The target is a pyridoxamine 5'-phosphate oxidase family protein from Nocardiaceae, possibly just one domain of it. The site combines a helical surface rich in glutamate and glutamine with neighbouring strands and loops that carry aromatic and aliphatic side chains. The binder is a nanobody, numbered sequentially along its chain rather than by an antibody scheme.

Target sequence: MKSLEEKQQFLSELHVGVLAVGRGDRAPFATPIWYDYTPAGTLRIWTARNSAKAKLIAAAGTFSFVVQDEQPPYKFVRAEGSVVGTTDATNAVTREIARRYVSEEEVPQYVEINEQDDYIIIEMLPERFIGIEG

Starting nanobody: QVQLQESGGGLVQAGGSLRLSCAASRSSISDYNMNWYRQPPGMQRELVATITRYGRTNYADSVKGRFTISRDRARNTVYLQMNSLKPEDTGVYYCNALRLADDSAPPVTYWGQGTQVTVSS

Folding the sequences together gives this model.
Amino acid sequence: MKSLEEKQQFLSELHVGVLAVGRGDRAPFATPIWYDYTPAGTLRIWTARNSAKAKLIAAAGTFSFVVQDEQPPYKFVRAEGSVVGTTDATNAVTREIARRYVSEEEVPQYVEINEQDDYIIIEMLPERFIGIEG
Amino acid sequence: QVQLQESGGGLVQAGGSLRLSCAASRSSISDYNMNWYRQPPGMQRELVATITRYGRTNYADSVKGRFTISRDRARNTVYLQMNSLKPEDTGVYYCNALRLADDSAPPVTYWGQGTQVTVSS
Repeated sequence: MKSLEEKQQFLSELHVGVLAVGRGDRAPFATPIWYDYTPAGTLRIWTARNSAKAKLIAAAGTFSFVVQDEQPPYKFVRAEGSVVGTTDATNAVTREIARRYVSEEEVPQYVEINEQDDYIIIEMLPERFIGIEG
Repeated sequence: QVQLQESGGGLVQAGGSLRLSCAASRSSISDYNMNWYRQPPGMQRELVATITRYGRTNYADSVKGRFTISRDRARNTVYLQMNSLKPEDTGVYYCNALRLADDSAPPVTYWGQGTQVTVSS
């Protein structure tokens, strides 16, 4: 069994995570998604305020989030917890998230989107971590 | 998945004009934010101009007033009109399409192959 700190560290590393939220009588909504995470902190998600994704997350109020290695031994961490809230996306946070996934030369186009469109940061608090020792 | 093909590059004298085209296939450009980047010799690729799917434009300071991005939805093509060209505008120009996150995906970008622009003094 890996320690809490090891699971948090793995979640903080670069992955494209899979977010899952429930939605009543329908199959859960699940999607790959960009995020960032600092150990002992919250998951942060960048998305448009009026997206179907943002509405589903807000309505669910709880989440499950899985990250994994794409090569053997396929280590993974699942975080489960609560949606804490939303804030308007700042250019600084947009930059922080985008640079995890794209080259520095591409980051400005995401900042321009953030300046011109109505984007938010959704914060989610992991309350339980599950993982496999590697 | 959108496919992009640039054309219209070439050799031009300083002060001249050139129009680049980015023809898109397999998807409508109306679904994307469309960008032009350039890579000067020995330098990093840099964003030059943006047109959002709603038609708002933005430009790098170095090209404001000289370059104009536009699109023709009927031809599924984005253009970069480049006027008052300078030797510093020399580089490979790339068309880029950005599909922002929808219900099911993180943002995804697609690149063209690039077209060479050379501005002689």

Every structure here is predicted, and every outcome is computed from those structures rather than measured. Each step edits the incumbent, the best design so far, and is compared with it.

## Step 1: Asp103 and Pro107

In the binder's CDR3, Asp103 hydrogen-bonds to the backbone of target Ala52, and Pro107 rests on target Trp34 and Tyr110. What happens with threonine in place of Asp103 and phenylalanine in place of Pro107?

The variant underperforms in silico, with no reliable placement on the target. Losing proline's rigidity may unsettle the loop, though either edit could be responsible.

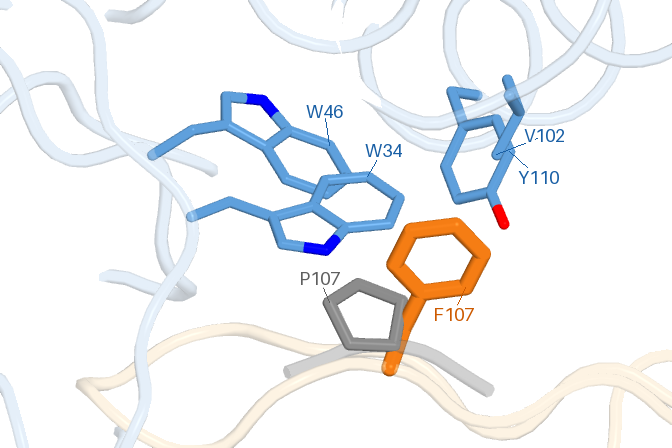
Phenylalanine at 107, overlaid on the earlier pose near target Trp34, Trp46 and Tyr110; old side chains are gray, new ones orange and target residues blue. Throughout, dashed lines are the polar contacts of just the one model drawn; a bond that most other predictions lack is treated as absent in the text.

## Step 2: Thr50 and Pro107

Binder Thr50, in CDR2, hydrogen-bonds to target Glu112. How does arginine in place of Thr50 fare alongside valine in place of Pro107, which lies on target Trp34 and Tyr110?

This pair underperforms in silico, and its docking is uncertain. Arginine complements glutamate's charge but may be too long for a spot that threonine already reaches.

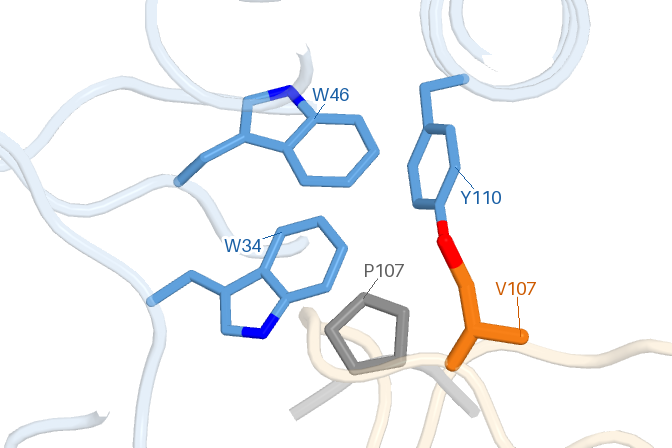
Valine at 107 with target Trp34, Trp46 and Tyr110.

## Step 3: Asn35 and Ala101

In CDR1, Asn35 hydrogen-bonds to target Gln109, while Ala101 in CDR3 grazes target Lys53. What follows from tyrosine in place of Asn35 and methionine in place of Ala101?

The design outperforms the start in silico by a wide margin and becomes the incumbent. Tyr35 packs against target Gln109, while Met101 remains peripheral. Binder Tyr37 gains packing and a backbone hydrogen bond with target Glu105, and binder Thr50 settles against target Glu112. The ring plausibly seats the nanobody better on this helix, although neither edit is tested alone.

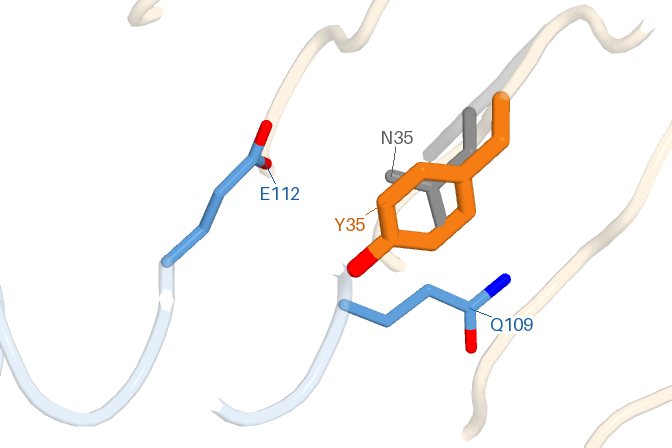
Tyrosine at 35 with target Gln109 and Glu112.

## Step 4: Tyr35, Leu98 and Pro107

Binder Tyr35 leans on target Gln109, and the CDR3 residues Leu98 and Pro107 on target Tyr110. What comes of valine in place of Tyr35, tyrosine in place of Leu98 and glycine in place of Pro107?

In silico, the variant underperforms heavily and finds no dependable pose. Valine and glycine offer less packing surface, and tyrosine may crowd leucine's space.

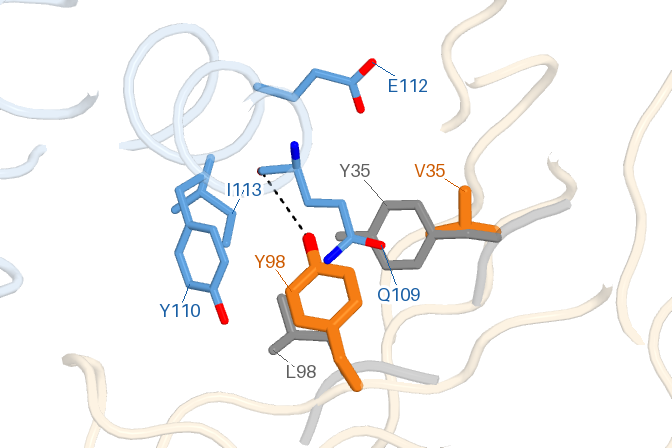
Tyrosine at 98 and valine at 35 with target Gln109, Tyr110, Glu112 and Ile113.

## Step 5: Leu98 and Asp103

Binder Leu98 sits against target Tyr110, and Asp103 now only brushes target Phe29. How does the design respond to isoleucine in place of Leu98 and arginine in place of Asp103?

It underperforms badly in silico, leaving no trustworthy contacts to read. Isoleucine branches closer to the backbone and arginine reverses a charge, and either could disturb CDR3.

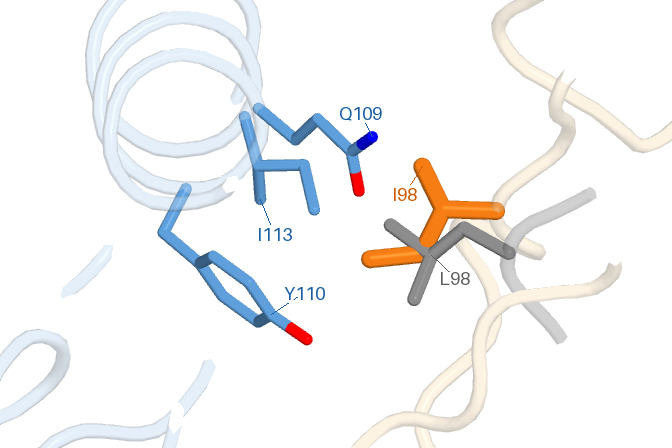
Isoleucine at 98 with target Gln109, Tyr110 and Ile113.

## Step 6: Thr50, Leu98 and Asp102

Binder Thr50 bonds to target Glu112, Leu98 meets target Tyr110, and Asp102 in CDR3 skims target Ser51, Ala52 and Lys53. What about serine in place of Thr50, arginine in place of Leu98 and glutamate in place of Asp102?

Together they underperform by far in silico, and no convincing complex forms. Arginine is the most drastic edit and may put a charge where nonpolar packing is needed.

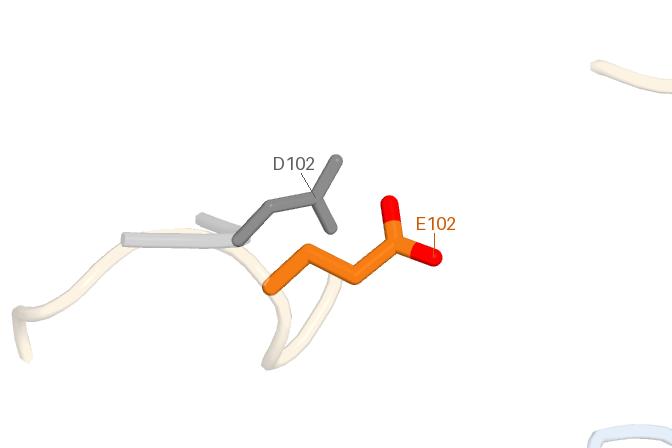
Glutamate at 102, overlaid on the earlier pose, with no target residue near enough to draw.

## Step 7: Asn33 and Leu98

Asn33 in CDR1 lightly touches target Ile113, while binder Leu98 packs against target Tyr110. What is the effect of arginine in place of Asn33 and alanine in place of Leu98?

The result underperforms sharply in silico and cannot be placed with confidence. Alanine may leave a gap, though arginine beside a hydrophobic residue could also cost.

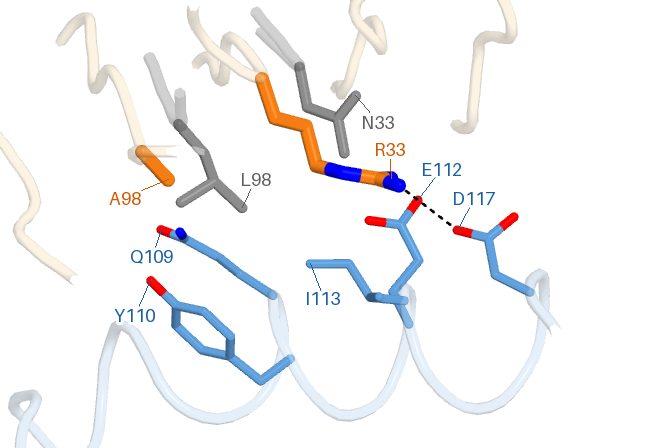
Arginine at 33 and alanine at 98 with target Gln109, Tyr110 and Ile113.

## Step 8: Asn33 and Thr109

Binder Thr109, in CDR3, hydrogen-bonds to target Glu106, and Asn33 sits at the edge of target Ile113. How do methionine in place of Asn33 and valine in place of Thr109 compare?

They underperform the incumbent greatly in silico. Met33 packs on target Ile113 and Val109 on target Glu106 and Tyr110, but binder Tyr37 loses its packing with target Glu105. Valine has no hydroxyl to offer glutamate, so the added packing may not repay the lost bond.

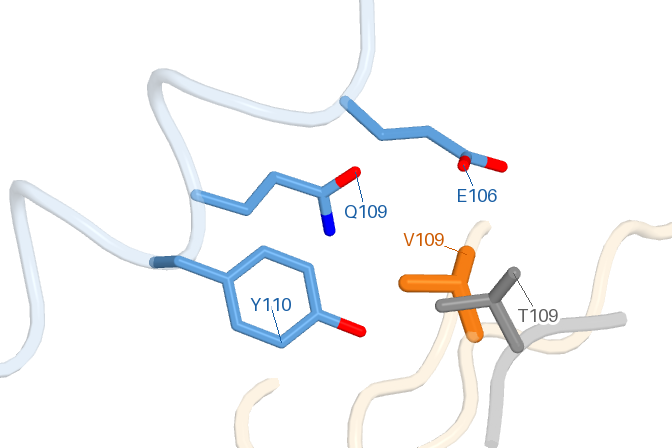
Valine at 109 with target Glu106, Gln109 and Tyr110.

## Step 9: Tyr35 and Arg56

Binder Tyr35 covers target Gln109, while Arg56 in CDR2 touches target Gln116 and forms a salt bridge with target Asp117. What results from arginine in place of Tyr35 and glutamate in place of Arg56?

Lacking a credible pose, the variant underperforms severely in silico. Glutamate could be repelled by target Asp117, and arginine may not replace the ring's flat surface.

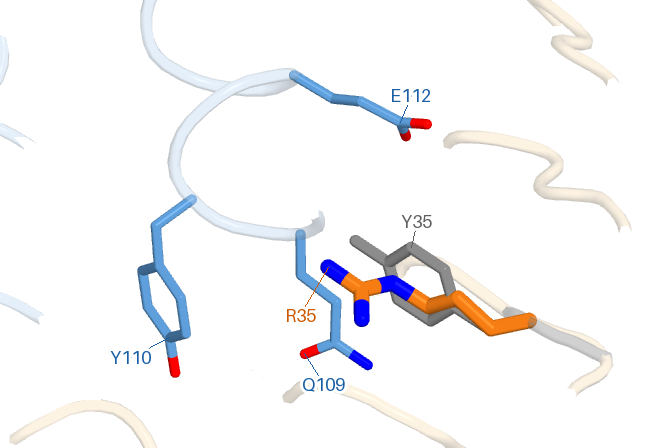
Arginine at 35, overlaid on the earlier pose, with target Gln109, Tyr110 and Glu112.

## Step 10: Arg56, Leu100 and Pro106

Binder Arg56 pairs with target Asp117. In CDR3, Leu100 contacts target Ile113, and Pro106 contacts target Pro32 and Trp34. What happens with tyrosine in place of Arg56, phenylalanine in place of Leu100 and isoleucine in place of Pro106?

The combination outperforms in silico and takes over as incumbent. Ile106 spreads across target Val16, Pro32, Ile33 and Trp34, and binder Ala105 gains target Ile33. Tyr56 and Phe100 hardly touch the target, so fuller coverage of this hydrophobic patch is the likeliest explanation, though it is not isolated.

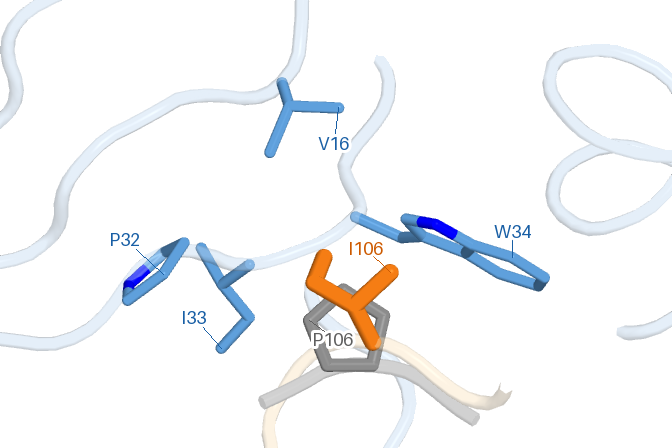
Isoleucine at 106 with target Val16, Pro32, Ile33 and Trp34.

## Step 11: Tyr35, Thr52 and Ser104

Binder Tyr35 packs against target Gln109, while Thr52 in CDR2 grazes target Gln116 and Ser104 in CDR3 grazes target Lys53. What do threonine in place of Tyr35, tyrosine in place of Thr52 and tyrosine in place of Ser104 bring?

In silico, this design underperforms markedly. Tyr52 gains a hydrogen bond to target Glu112, but Tyr104 stays marginal and Thr35 scarcely reaches target Gln109. Binder Tyr37 loses its bond to the backbone of target Glu105, suggesting looser seating on the helix.

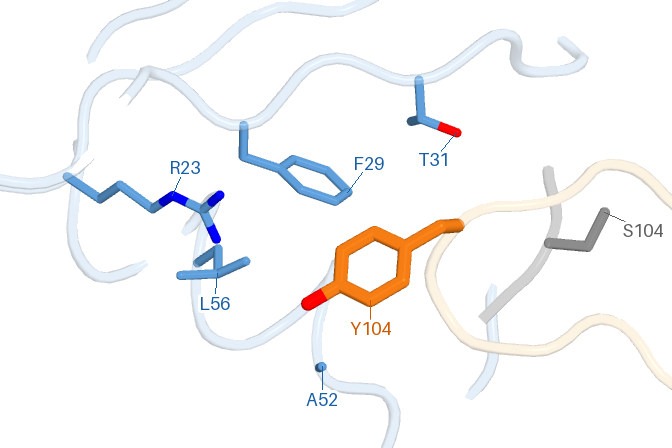
Tyrosine at 104 with target Phe29, Thr31 and Ala52.

## Step 12: Phe100 and Ala105

Binder Phe100 just brushes target Tyr119, and Ala105 rests on target Ile33. How do leucine in place of Phe100 and glycine in place of Ala105 fare?

The pair outperforms in silico, and both edits pass into the new incumbent. Leu100 nestles among target Trp46, Ile113 and Tyr119, and the backbone of Gly105 hydrogen-bonds to target Thr31. Glycine's flexibility may let the loop settle while leucine fits the hydrophobic surface.

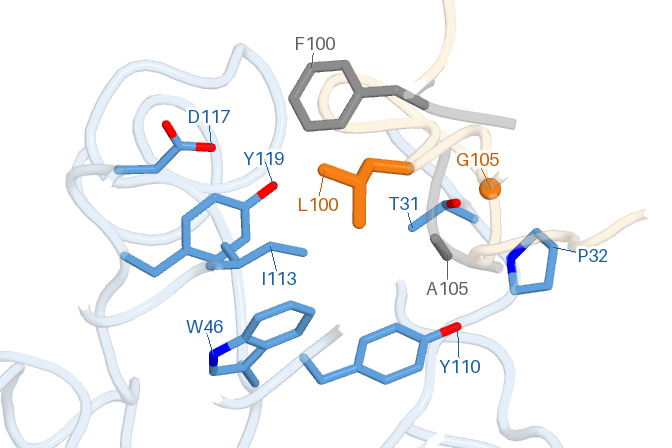
Glycine at 105 and leucine at 100 with target Thr31, Trp46, Ile113 and Tyr119.

## Step 13: Thr50, Leu100 and Pro107

Binder Thr50 bonds to target Glu112, Leu100 meets target Trp46, Ile113 and Tyr119, and Pro107 meets target Trp34 and Tyr110. What follows from isoleucine in place of Thr50, phenylalanine in place of Leu100 and tyrosine in place of Pro107?

The variant underperforms in silico. Tyr107 adds target Trp46, but Phe100 keeps only target Ile113. Hydrogen bonds from Ile50's position and binder Gly105 disappear, and new ones from binder Tyr56 and Asp103 apparently do not compensate.

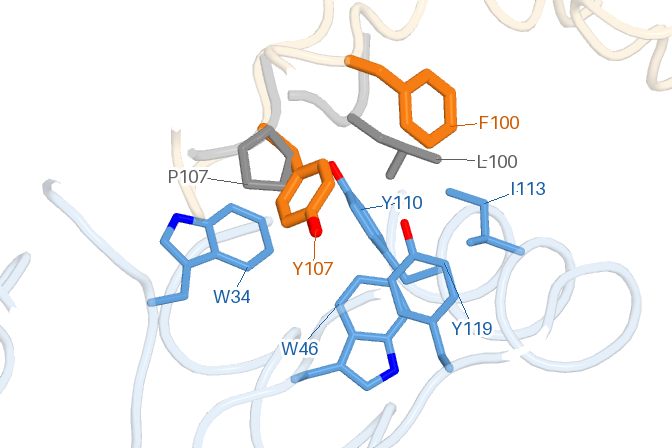
Tyrosine at 107 and phenylalanine at 100 with target Trp34, Trp46, Tyr110 and Ile113.

## Step 14: Tyr35, Leu98 and Gly105

Binder Tyr35 and Leu98 share target Gln109, Leu98 also touches target Tyr110, and Gly105 bonds to target Thr31. What about histidine in place of Tyr35, phenylalanine in place of Leu98 and phenylalanine in place of Gly105?

These edits underperform in silico. His35 bonds to target Glu112, Phe98 adds target Ile113, and Phe105 reaches target Trp34, Trp46 and Tyr110. The pose shifts, however, perhaps to accommodate the rings, and binder Asn58 loses its bond to target Glu112.

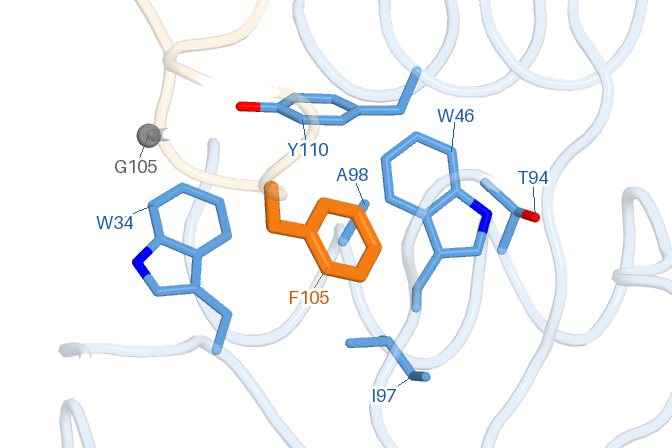
Phenylalanine at 105 near target Trp34, Trp46 and Tyr110, with the old binder overlaid on the new pose.

## Step 15: Tyr54 and Leu100

Tyr54 in CDR2 skims target Asp117, and binder Leu100 lies among target Trp46, Ile113 and Tyr119. What comes of phenylalanine in place of Tyr54 and phenylalanine in place of Leu100?

The design underperforms in silico. Phe54 remains at the fringe, while Phe100 trades target Tyr119 for Tyr110. Leucine's shape probably fits better, though the lost hydroxyl at 54 could contribute.

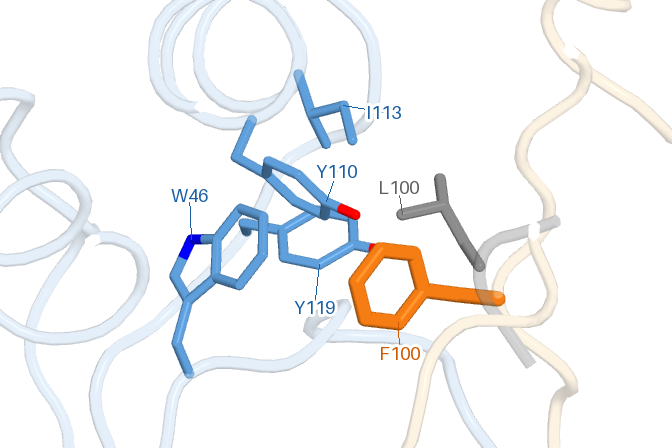
Phenylalanine at 100 with target Trp46, Tyr110, Ile113 and Tyr119.

## Step 16: Tyr35 and Asn58

Binder Tyr35 leans on target Gln109, and Asn58 in CDR2 hydrogen-bonds to target Glu112. How does the acidic helix receive arginine in place of Tyr35 and arginine in place of Asn58?

The variant underperforms by a large margin in silico. Arg58 forms a salt bridge with target Glu112, but Arg35 barely meets target Gln109, and binder Tyr37 exchanges its bonds to target Glu105 and Gln109 for one to Glu106. Close fit seems to matter more than opposite charge.

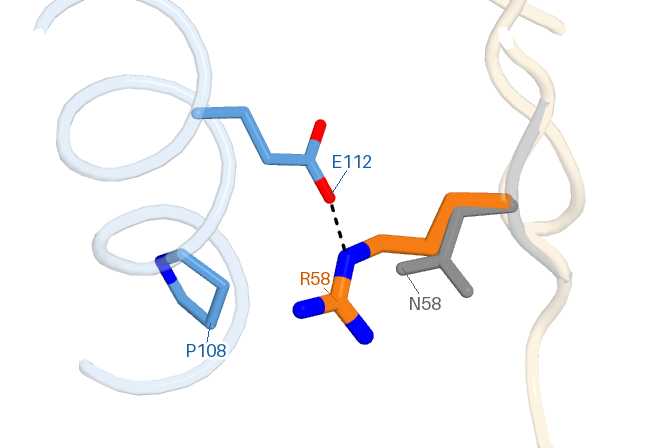
Arginine at 58 near target Pro108 and Glu112, with the old binder overlaid on the new pose.

## Step 17: Ile106 and Thr109

Binder Ile106 covers target Val16, Pro32, Ile33 and Trp34, while Thr109 now has no consistent partner. What happens with proline in place of Ile106 and phenylalanine in place of Thr109?

In silico, the pair underperforms steeply, with no secure pose. Proline probably covers less of the patch, but earlier designs dock with it, so the bulky phenylalanine may share responsibility.

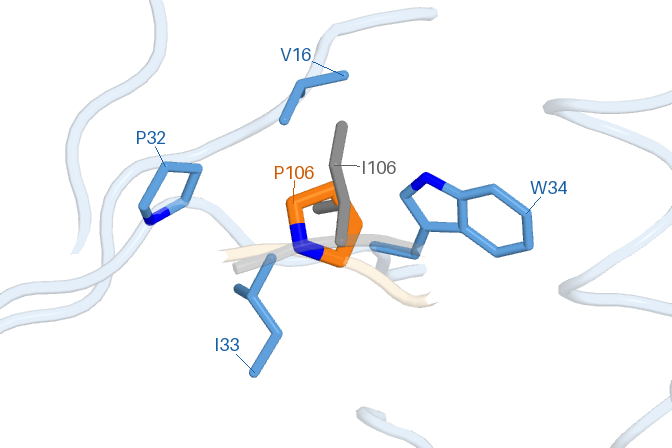
Proline at 106 with target Val16, Pro32, Ile33 and Trp34.

## What this target wants

The best design comes from step 12 and far outperforms the start in silico, with a confidently predicted interface. It carries Tyr35, Tyr56, Met101, Gly105 and Ile106.

Final nanobody: QVQLQESGGGLVQAGGSLRLSCAASRSSISDYNMYWYRQPPGMQRELVATITRYGYTNYADSVKGRFTISRDRARNTVYLQMNSLKPEDTGVYYCNALRLMDDSGIPVTYWGQGTQVTVSS

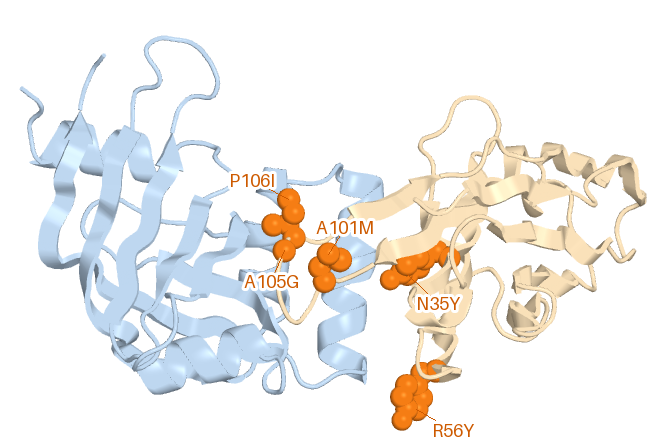
The final complex, with the target pale blue, the binder pale orange and side chains that differ from the start as orange spheres.

Along the target's helix, the predictions favor tyrosines at binder positions 35 and 37 against target Gln109, and short polar residues, Thr50 and Asn58, bonding to target Glu112. The framework's Arg45 and Trp111, never edited, meet target Glu105 and Glu106.

In CDR3, they favor aliphatic side chains: leucine at 98 against target Tyr110, leucine at 100 among target Trp46, Ile113 and Tyr119, and isoleucine at 106 over target Val16, Pro32, Ile33 and Trp34. Binder Gly105 supplies a backbone bond to target Thr31, and Pro107 lies on target Trp34 and Tyr110.

Since edits always come in groups, these preferences are inferences. The predictions argue against replacing binder Tyr35, Leu98 or Pro107, crowding CDR3 with aromatic rings, or adding arginines merely because the target is acidic.